Researcher: The target is limonene-1,2-epoxide hydrolase, with this sequence: MTPVPVESESANEELARRFLAAMGRLDVPALSDLLAEDATWWLAGDLPVSGFYDGKPAVIGDFLWSAAALFELGSLGFELHHLVSAADTVVAEYVGTGRGMISGTPYRNTYCTVFGCRDSKISSVREYLDTAHVGEVLYQPGNA

The starting minibinder has this sequence: SKAAKEIREMFKKAREWKAKYGEEDPVKHLQMVLEILEVVQEFKEKGELTGQEKKDILMENLP

The two are predicted to dock like this:
Amino acid sequence: MTPVPVESESANEELARRFLAAMGRLDVPALSDLLAEDATWWLAGDLPVSGFYDGKPAVIGDFLWSAAALFELGSLGFELHHLVSAADTVVAEYVGTGRGMISGTPYRNTYCTVFGCRDSKISSVREYLDTAHVGEVLYQPGNA
Amino acid sequence: SKAAKEIREMFKKAREWKAKYGEEDPVKHLQMVLEILEVVQEFKEKGELTGQEKKDILMENLP
Repeated sequence: MTPVPVESESANEELARRFLAAMGRLDVPALSDLLAEDATWWLAGDLPVSGFYDGKPAVIGDFLWSAAALFELGSLGFELHHLVSAADTVVAEYVGTGRGMISGTPYRNTYCTVFGCRDSKISSVREYLDTAHVGEVLYQPGNA
Repeated sequence: SKAAKEIREMFKKAREWKAKYGEEDPVKHLQMVLEILEVVQEFKEKGELTGQEKKDILMENLP
């Protein structure tokens, strides 16, 4: 017997796809529309931007501001490789590419992000990536 | 330089705006910041802002 896919999981995968696309475009109104009012964001590691952001004002006004400022505008792109969903959770594996805002250094990172979904919105984001690469490429002045 | 002074003033106004309205409209604040970053990038490409001035200004204003 083959399980029938749950329609809510397919909708949640679409939410994750839309969110990643909006992130790559830095489409702030779209990002705000996709996030729940009480959304949370957690970034792994010990980077200056790492940690927990509680509520959409903090996610947009503190986290997304800090993250956006690290990249040359228009340089950031995401290539989705895998999605796995179950119940209200979507796990995405993807590659992010761009150039660092401070030095123009090429950036290429692998991400694993866990999205929590509720009421057709993203209610939580737990972001994992190579933090050493972020520190070296995005936070250092570089040689250029 | 003239460009660097202009950009610092833009960031100052954005911080003042955030202090007053940032909780109720974080989207507008982030949009203001993105506009400033566009100006920084444009001045650097035109040679009106040195790479060192760009780095100094960004480091001064990153959270």

Modeller: Every structure and every effect on binding here comes from computation, not measurement.

Researcher: What happens with glutamate in place of the binder's Gln31, lysine in place of Glu45 and glutamate in place of Lys55?

Modeller: Computed binding hardly changes, so the starting design stays. Position 31 still only grazes target Pro29, and 45 has no lasting contact. Glu55 lies against target Ile102 and Pro141, as lysine does, and adds a hydrogen bond to the Gly142 backbone without evident benefit.

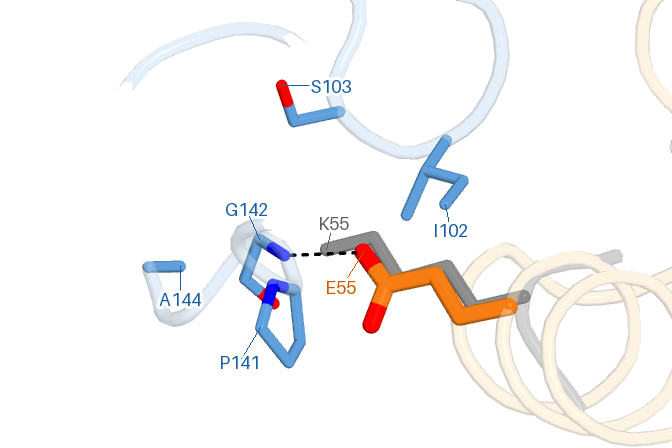
Glutamate (orange) in place of binder Lys55 (gray), with target residues including Ile102, Pro141 and Gly142 in blue. These views use one predicted model apiece and draw its polar contacts as dashes; the text goes by what most predictions agree on, which may be fewer bonds.

Researcher: And alanine in place of Val39, with arginine in place of Lys55?

Modeller: Both are predicted to be tolerated, but neither is kept. Position 39 makes no stable target contact, and arginine preserves lysine's charge and its contacts with target Ile102 and Pro141.

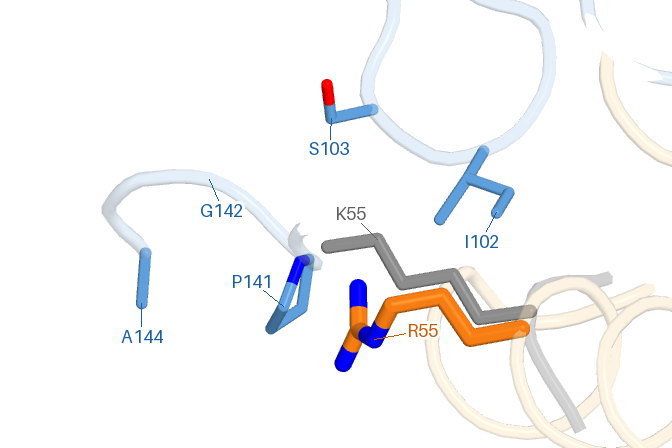
Arginine in place of Lys55, near target Ile102 and Pro141.

Researcher: What about valine in place of both Lys18 and Leu37, and tryptophan in place of Gln41?

Modeller: The predicted loss is large, and the variant is dropped. Originally, Lys18 forms a salt bridge with target Asp62, Leu37 nestles against target Ala69, Leu73 and Met101, and Gln41 hydrogen bonds to that leucine's backbone. The variant cannot be placed reliably on the target, so its contacts are unknown and no single mutation can be blamed.

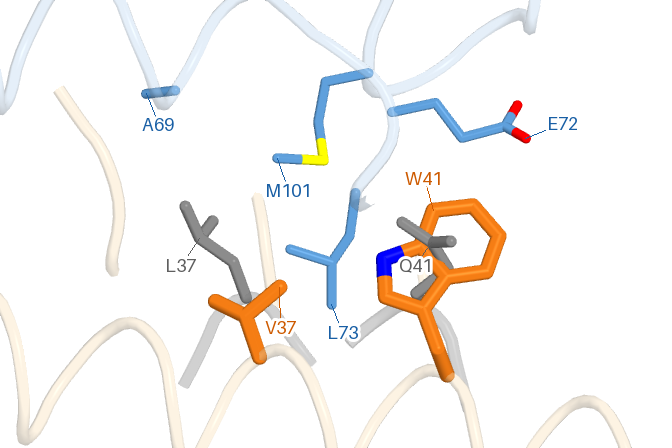
Tryptophan in place of Gln41 and valine in place of Leu37, with target Ala69, Leu73 and Met101.

Researcher: How about leucine in place of Val33 and tyrosine in place of Lys54?

Modeller: Predicted binding is much stronger, making this the best design so far. Leu33 keeps valine's contact with target Trp65. Tyr54 retains the hydrogen bond to the target's Met101 backbone but leans on Ile102 instead of Met101. Binder Leu37 now reaches Trp65 and binder Leu58 reaches Ile102, though Lys18 loses its salt bridge. The larger side chains may cover these hydrophobic patches better, but their contributions cannot be separated.

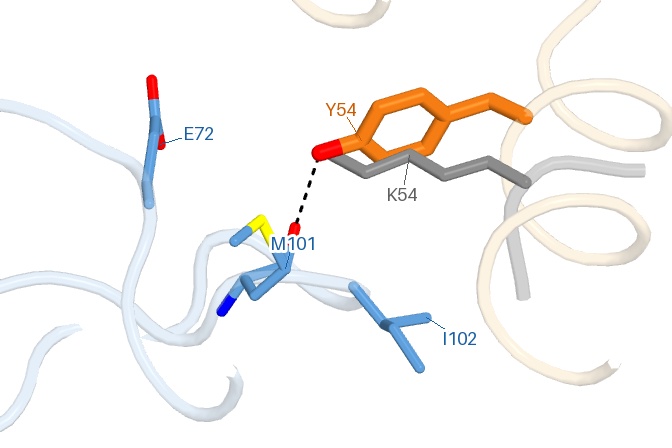
Tyrosine in place of Lys54, near target Glu72, Met101 and Ile102.

Researcher: On that design, what of phenylalanine in place of Pro26, asparagine in place of Glu38 and glutamate in place of Lys55?

Modeller: The predicted effect is neutral, and none is retained. Phe26 extends proline's contact with target Pro57 to Lys56 and Ile60, and Glu55 settles against target Ile102. Asn38 nearly loses target Leu73, so gains and losses may cancel.

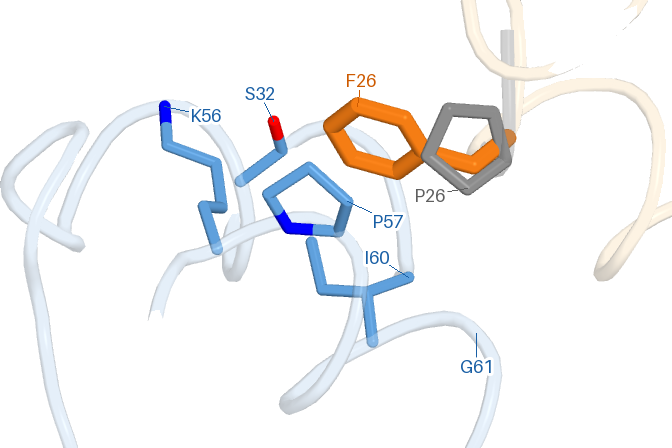
Phenylalanine in place of Pro26, near target Lys56, Pro57 and Ile60.

Researcher: What follows from arginine in place of Leu30 and phenylalanine in place of Tyr54?

Modeller: Computed binding goes down sharply, so both are discarded. Leu30 sits among target Val28, Leu64 and Trp65, whereas arginine keeps only Val28, and the binder shifts. Phe54 touches target Met101 and Ile102 but lacks tyrosine's hydrogen bond. A charge in the hydrophobic patch is a plausible cause, though not an isolated one.

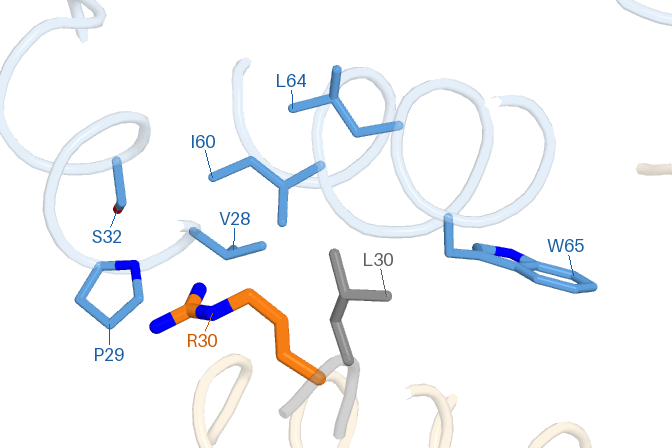
Arginine in place of Leu30, with target Val28, Leu64 and Trp65.

Researcher: And lysine in place of Ala19?

Modeller: Predicted binding holds level, and alanine stays. Neither side chain engages the target consistently.

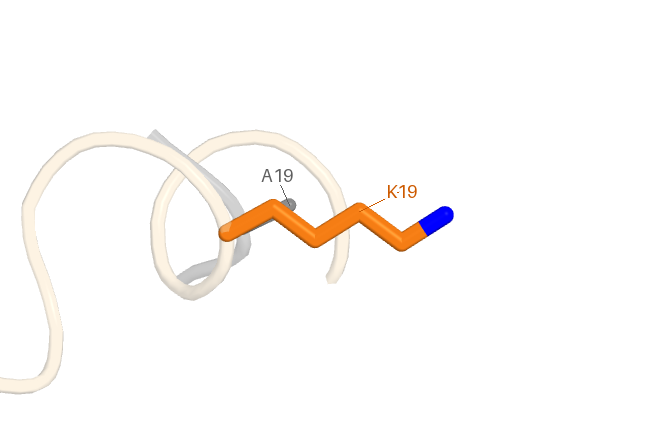
Lysine in place of Ala19, with no target residue close enough to show.

Researcher: Suppose there is isoleucine in place of Val27, glutamine in place of Leu33 and arginine in place of Lys55?

Modeller: That is predicted to be damaging and is set aside. Ile27 adds target Ser32 to valine's contacts, Gln33 stays on target Trp65 and adds a hydrogen bond, and Arg55 meets target Ile102 more fully. These contacts don't explain the loss, although burying a polar amide where leucine sits may be costly.

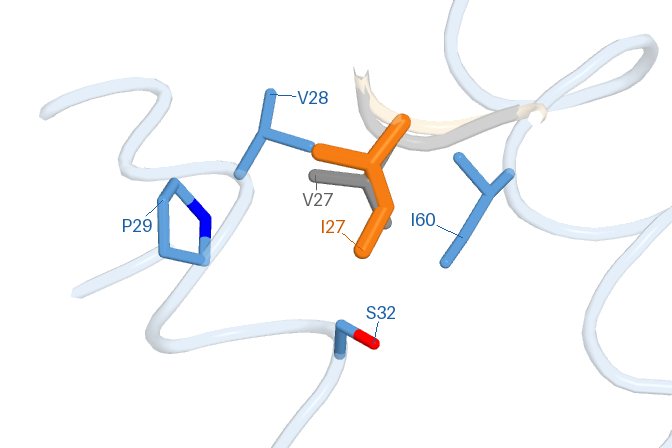
Isoleucine in place of Val27, near target Val28, Ser32 and Ile60.

Researcher: What about lysine in place of Glu38 and valine in place of Pro63?

Modeller: Predicted binding is weaker, so neither carries forward. Pro63 rests on target Trp65, Ser66 and Ala69, while valine holds none of them, and Lys38 only brushes target Leu73, which glutamate lies against. Either loss could matter.

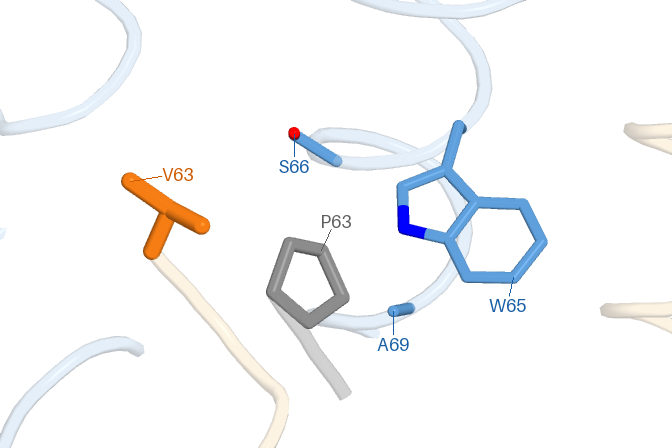
Valine in place of Pro63, with target Trp65, Ser66 and Ala69.

Researcher: How does glutamate in place of Lys5 fare?

Modeller: There is no clear predicted gain or loss, and lysine remains. The charge reverses at a first-helix position that has no persistent target contact either way.

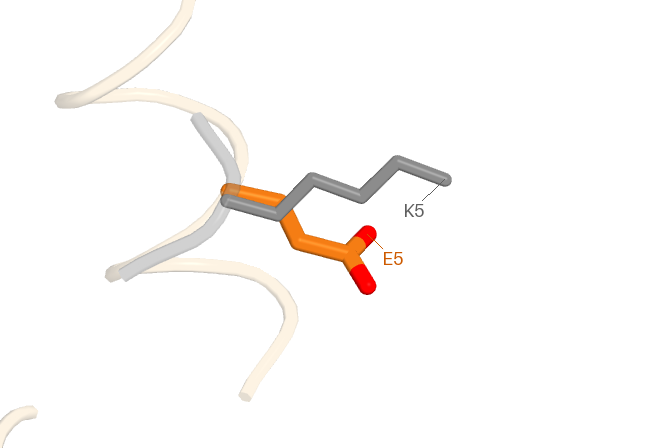
Glutamate in place of Lys5, with no target residue near enough to draw.

Researcher: And alanine in place of Gln41?

Modeller: It is predicted to be tolerated, though not adopted. Alanine gives up both the contact with target Leu73 and the hydrogen bond to its backbone, suggesting that they contribute little here.

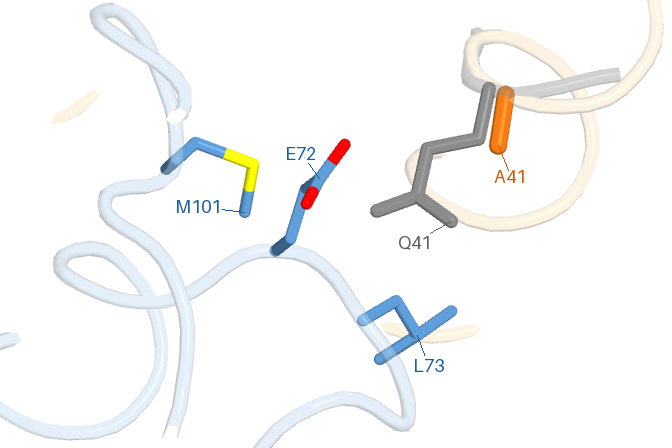
Alanine in place of Gln41, with target Glu72, Leu73 and Met101.

Researcher: What comes of lysine in place of Ala19, glutamate in place of Lys20 and lysine in place of Tyr21?

Modeller: A large predicted gain makes this the best design so far. None of these positions holds the target before or after, yet the binder repositions. Its Phe11 meets target Trp65 and its Lys18 regains target Asp62, while some second-helix contacts lapse. The effect seems indirect, perhaps through how the first helix sits. Lys19 alone changes little, so the other mutations or the combination probably matter.

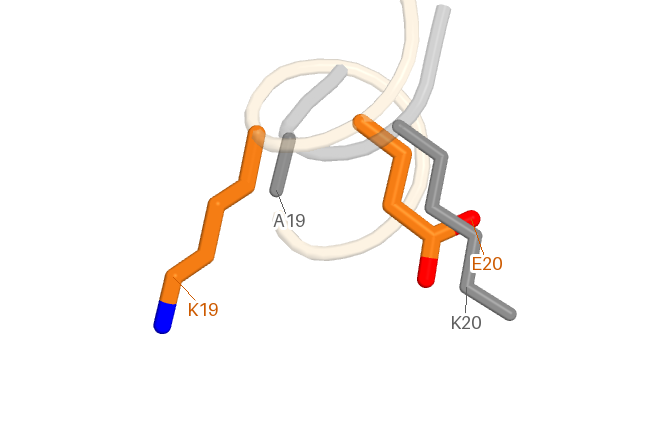
Lysine in place of Ala19 and glutamate in place of Lys20, with the old binder overlaid on the new pose and no target residue nearby.

Researcher: From there, what about proline in place of Gly51?

Modeller: The predicted effect is negative, so glycine stays. Its faint contacts with target Ile102 and Pro141 vanish, the binder moves, and Phe11 and Lys18 lose their target partners. Proline's rigid backbone may disturb the third helix.

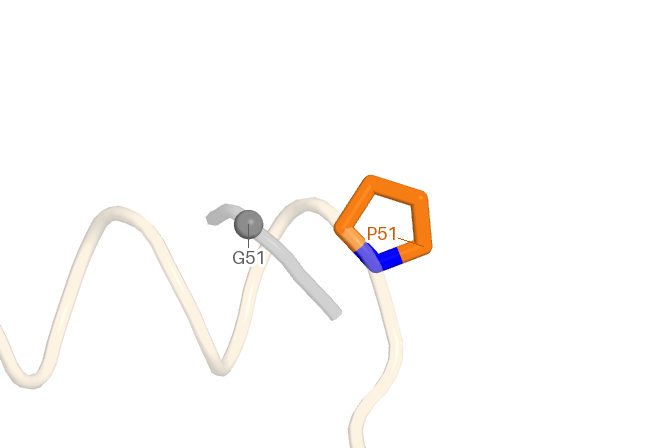
Proline in place of Gly51, with the old binder overlaid on the new pose and no target residue nearby.

Researcher: And leucine in place of Tyr54, with alanine in place of Pro63?

Modeller: Computed binding is about the same, and the pair is not kept. Leu54 loses tyrosine's hydrogen bond, now to the target's Ala69 backbone, but still covers Met101 and Ile102. Ala63 stays on target Asp62, and its backbone hydrogen bonds to target Ser66. Hydrophobic coverage may be what counts at 54, unless new contacts compensate.

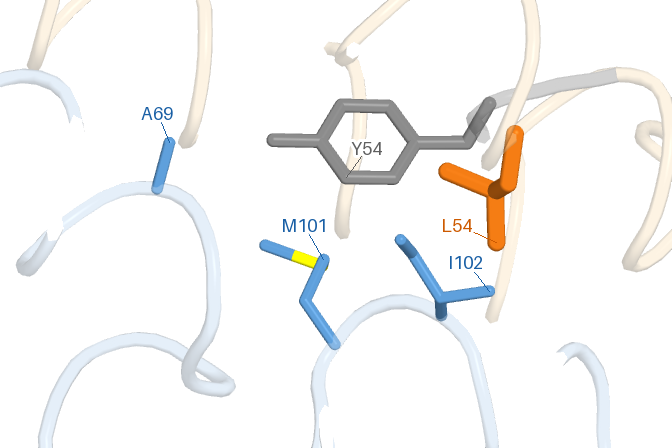
Leucine in place of Tyr54, near target Ala69, Met101 and Ile102.

Researcher: What happens with glutamine in place of Glu38, arginine in place of Gln41 and phenylalanine in place of Leu58?

Modeller: Predicted binding is far weaker, and all are dropped. Gln38 keeps target Leu73, Arg41 gains a hydrogen bond to its backbone, and Phe58 trades target Ala69 for Met101 and Ile102. However, the binder shifts, separating Phe11 from target Trp65 and Lys18 from target Asp62, which may outweigh the local gains.

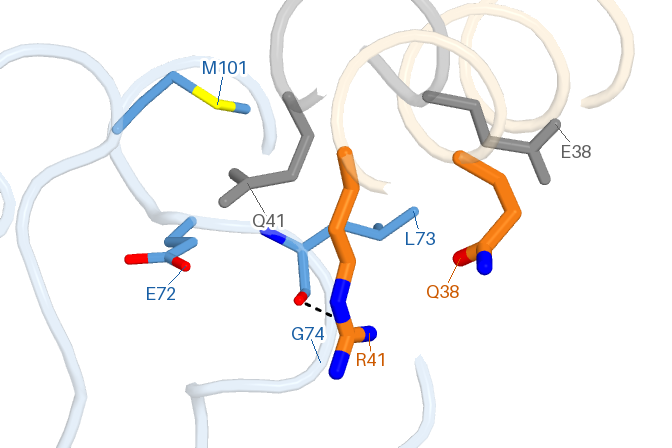
Arginine in place of Gln41 and glutamine in place of Glu38, near target Glu72, Leu73 and Met101.

Researcher: How about asparagine in place of Ala14?

Modeller: Computed binding goes up, and the mutation is kept. Alanine has no stable target contact, whereas asparagine's amide hydrogen bonds to target Trp65. Binder Leu58 and Pro63 also close in on that tryptophan, so the gain plausibly reflects both the bond and a snugger enclosure, despite hydrogen bonds lost elsewhere.

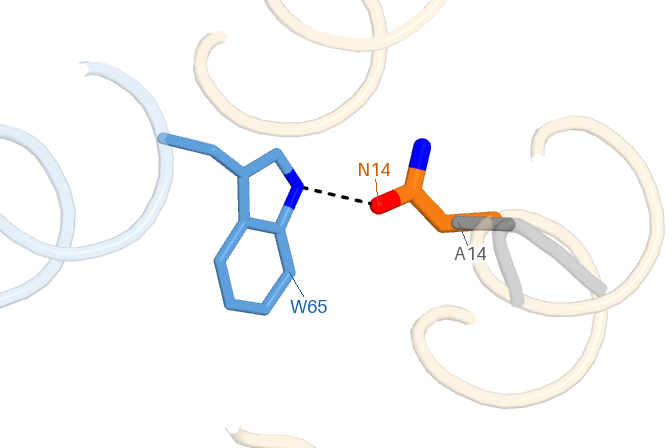
Asparagine in place of Ala14, beside target Trp65.

Researcher: Which design is best overall?

Modeller: The one carrying Asn14, Lys19, Glu20, Lys21, Leu33 and Tyr54, with a confidently modelled interface and far stronger predicted binding than the start: SKAAKEIREMFKKNREWKKEKGEEDPVKHLQMLLEILEVVQEFKEKGELTGQEYKDILMENLP

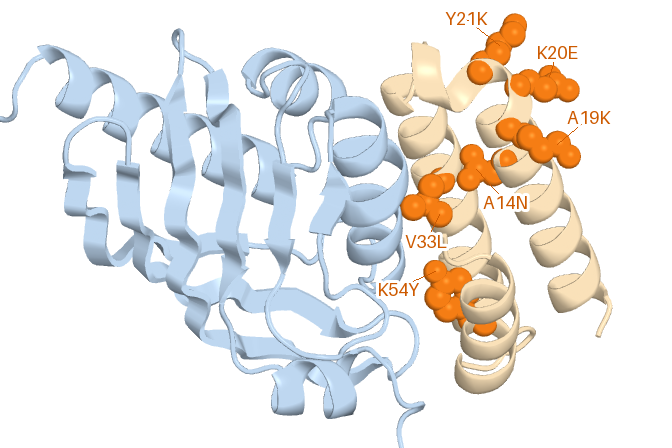
The final complex, with the target pale blue, the binder pale orange and side chains that differ from the start as orange spheres.

Researcher: What does this target want from a binder?

Modeller: The predictions favor surrounding target Trp65 with mostly hydrophobic side chains, here binder Phe11, His29, Leu30, Leu33, Leu58 and Pro63, plus a hydrogen-bonding asparagine at 14, the only gain traced to a single mutation. Leu30 also covers target Val28, Ile60 and Leu64. A second patch, target Met101 and Ile102, appears to suit the nonpolar surfaces of binder Leu37, Val40 and Tyr54. Binder Lys18 and Lys44 complement target Asp62 and Glu72, although the Lys18 bridge is not always needed. The charged trio at binder positions 19 to 21 is favored without steady contact, while positions 5, 39 and 55 accept the changes seen.

The predictions disfavor proline at 51. With less certainty, because these mutations come in groups, they also disfavor polar residues at 30 or 33, valine at 18, 37 or 63, lysine at 38, and bulkier residues at 41 or 58. An added hydrogen bond does not by itself ensure a predicted gain, especially when packing around target Trp65 is disturbed.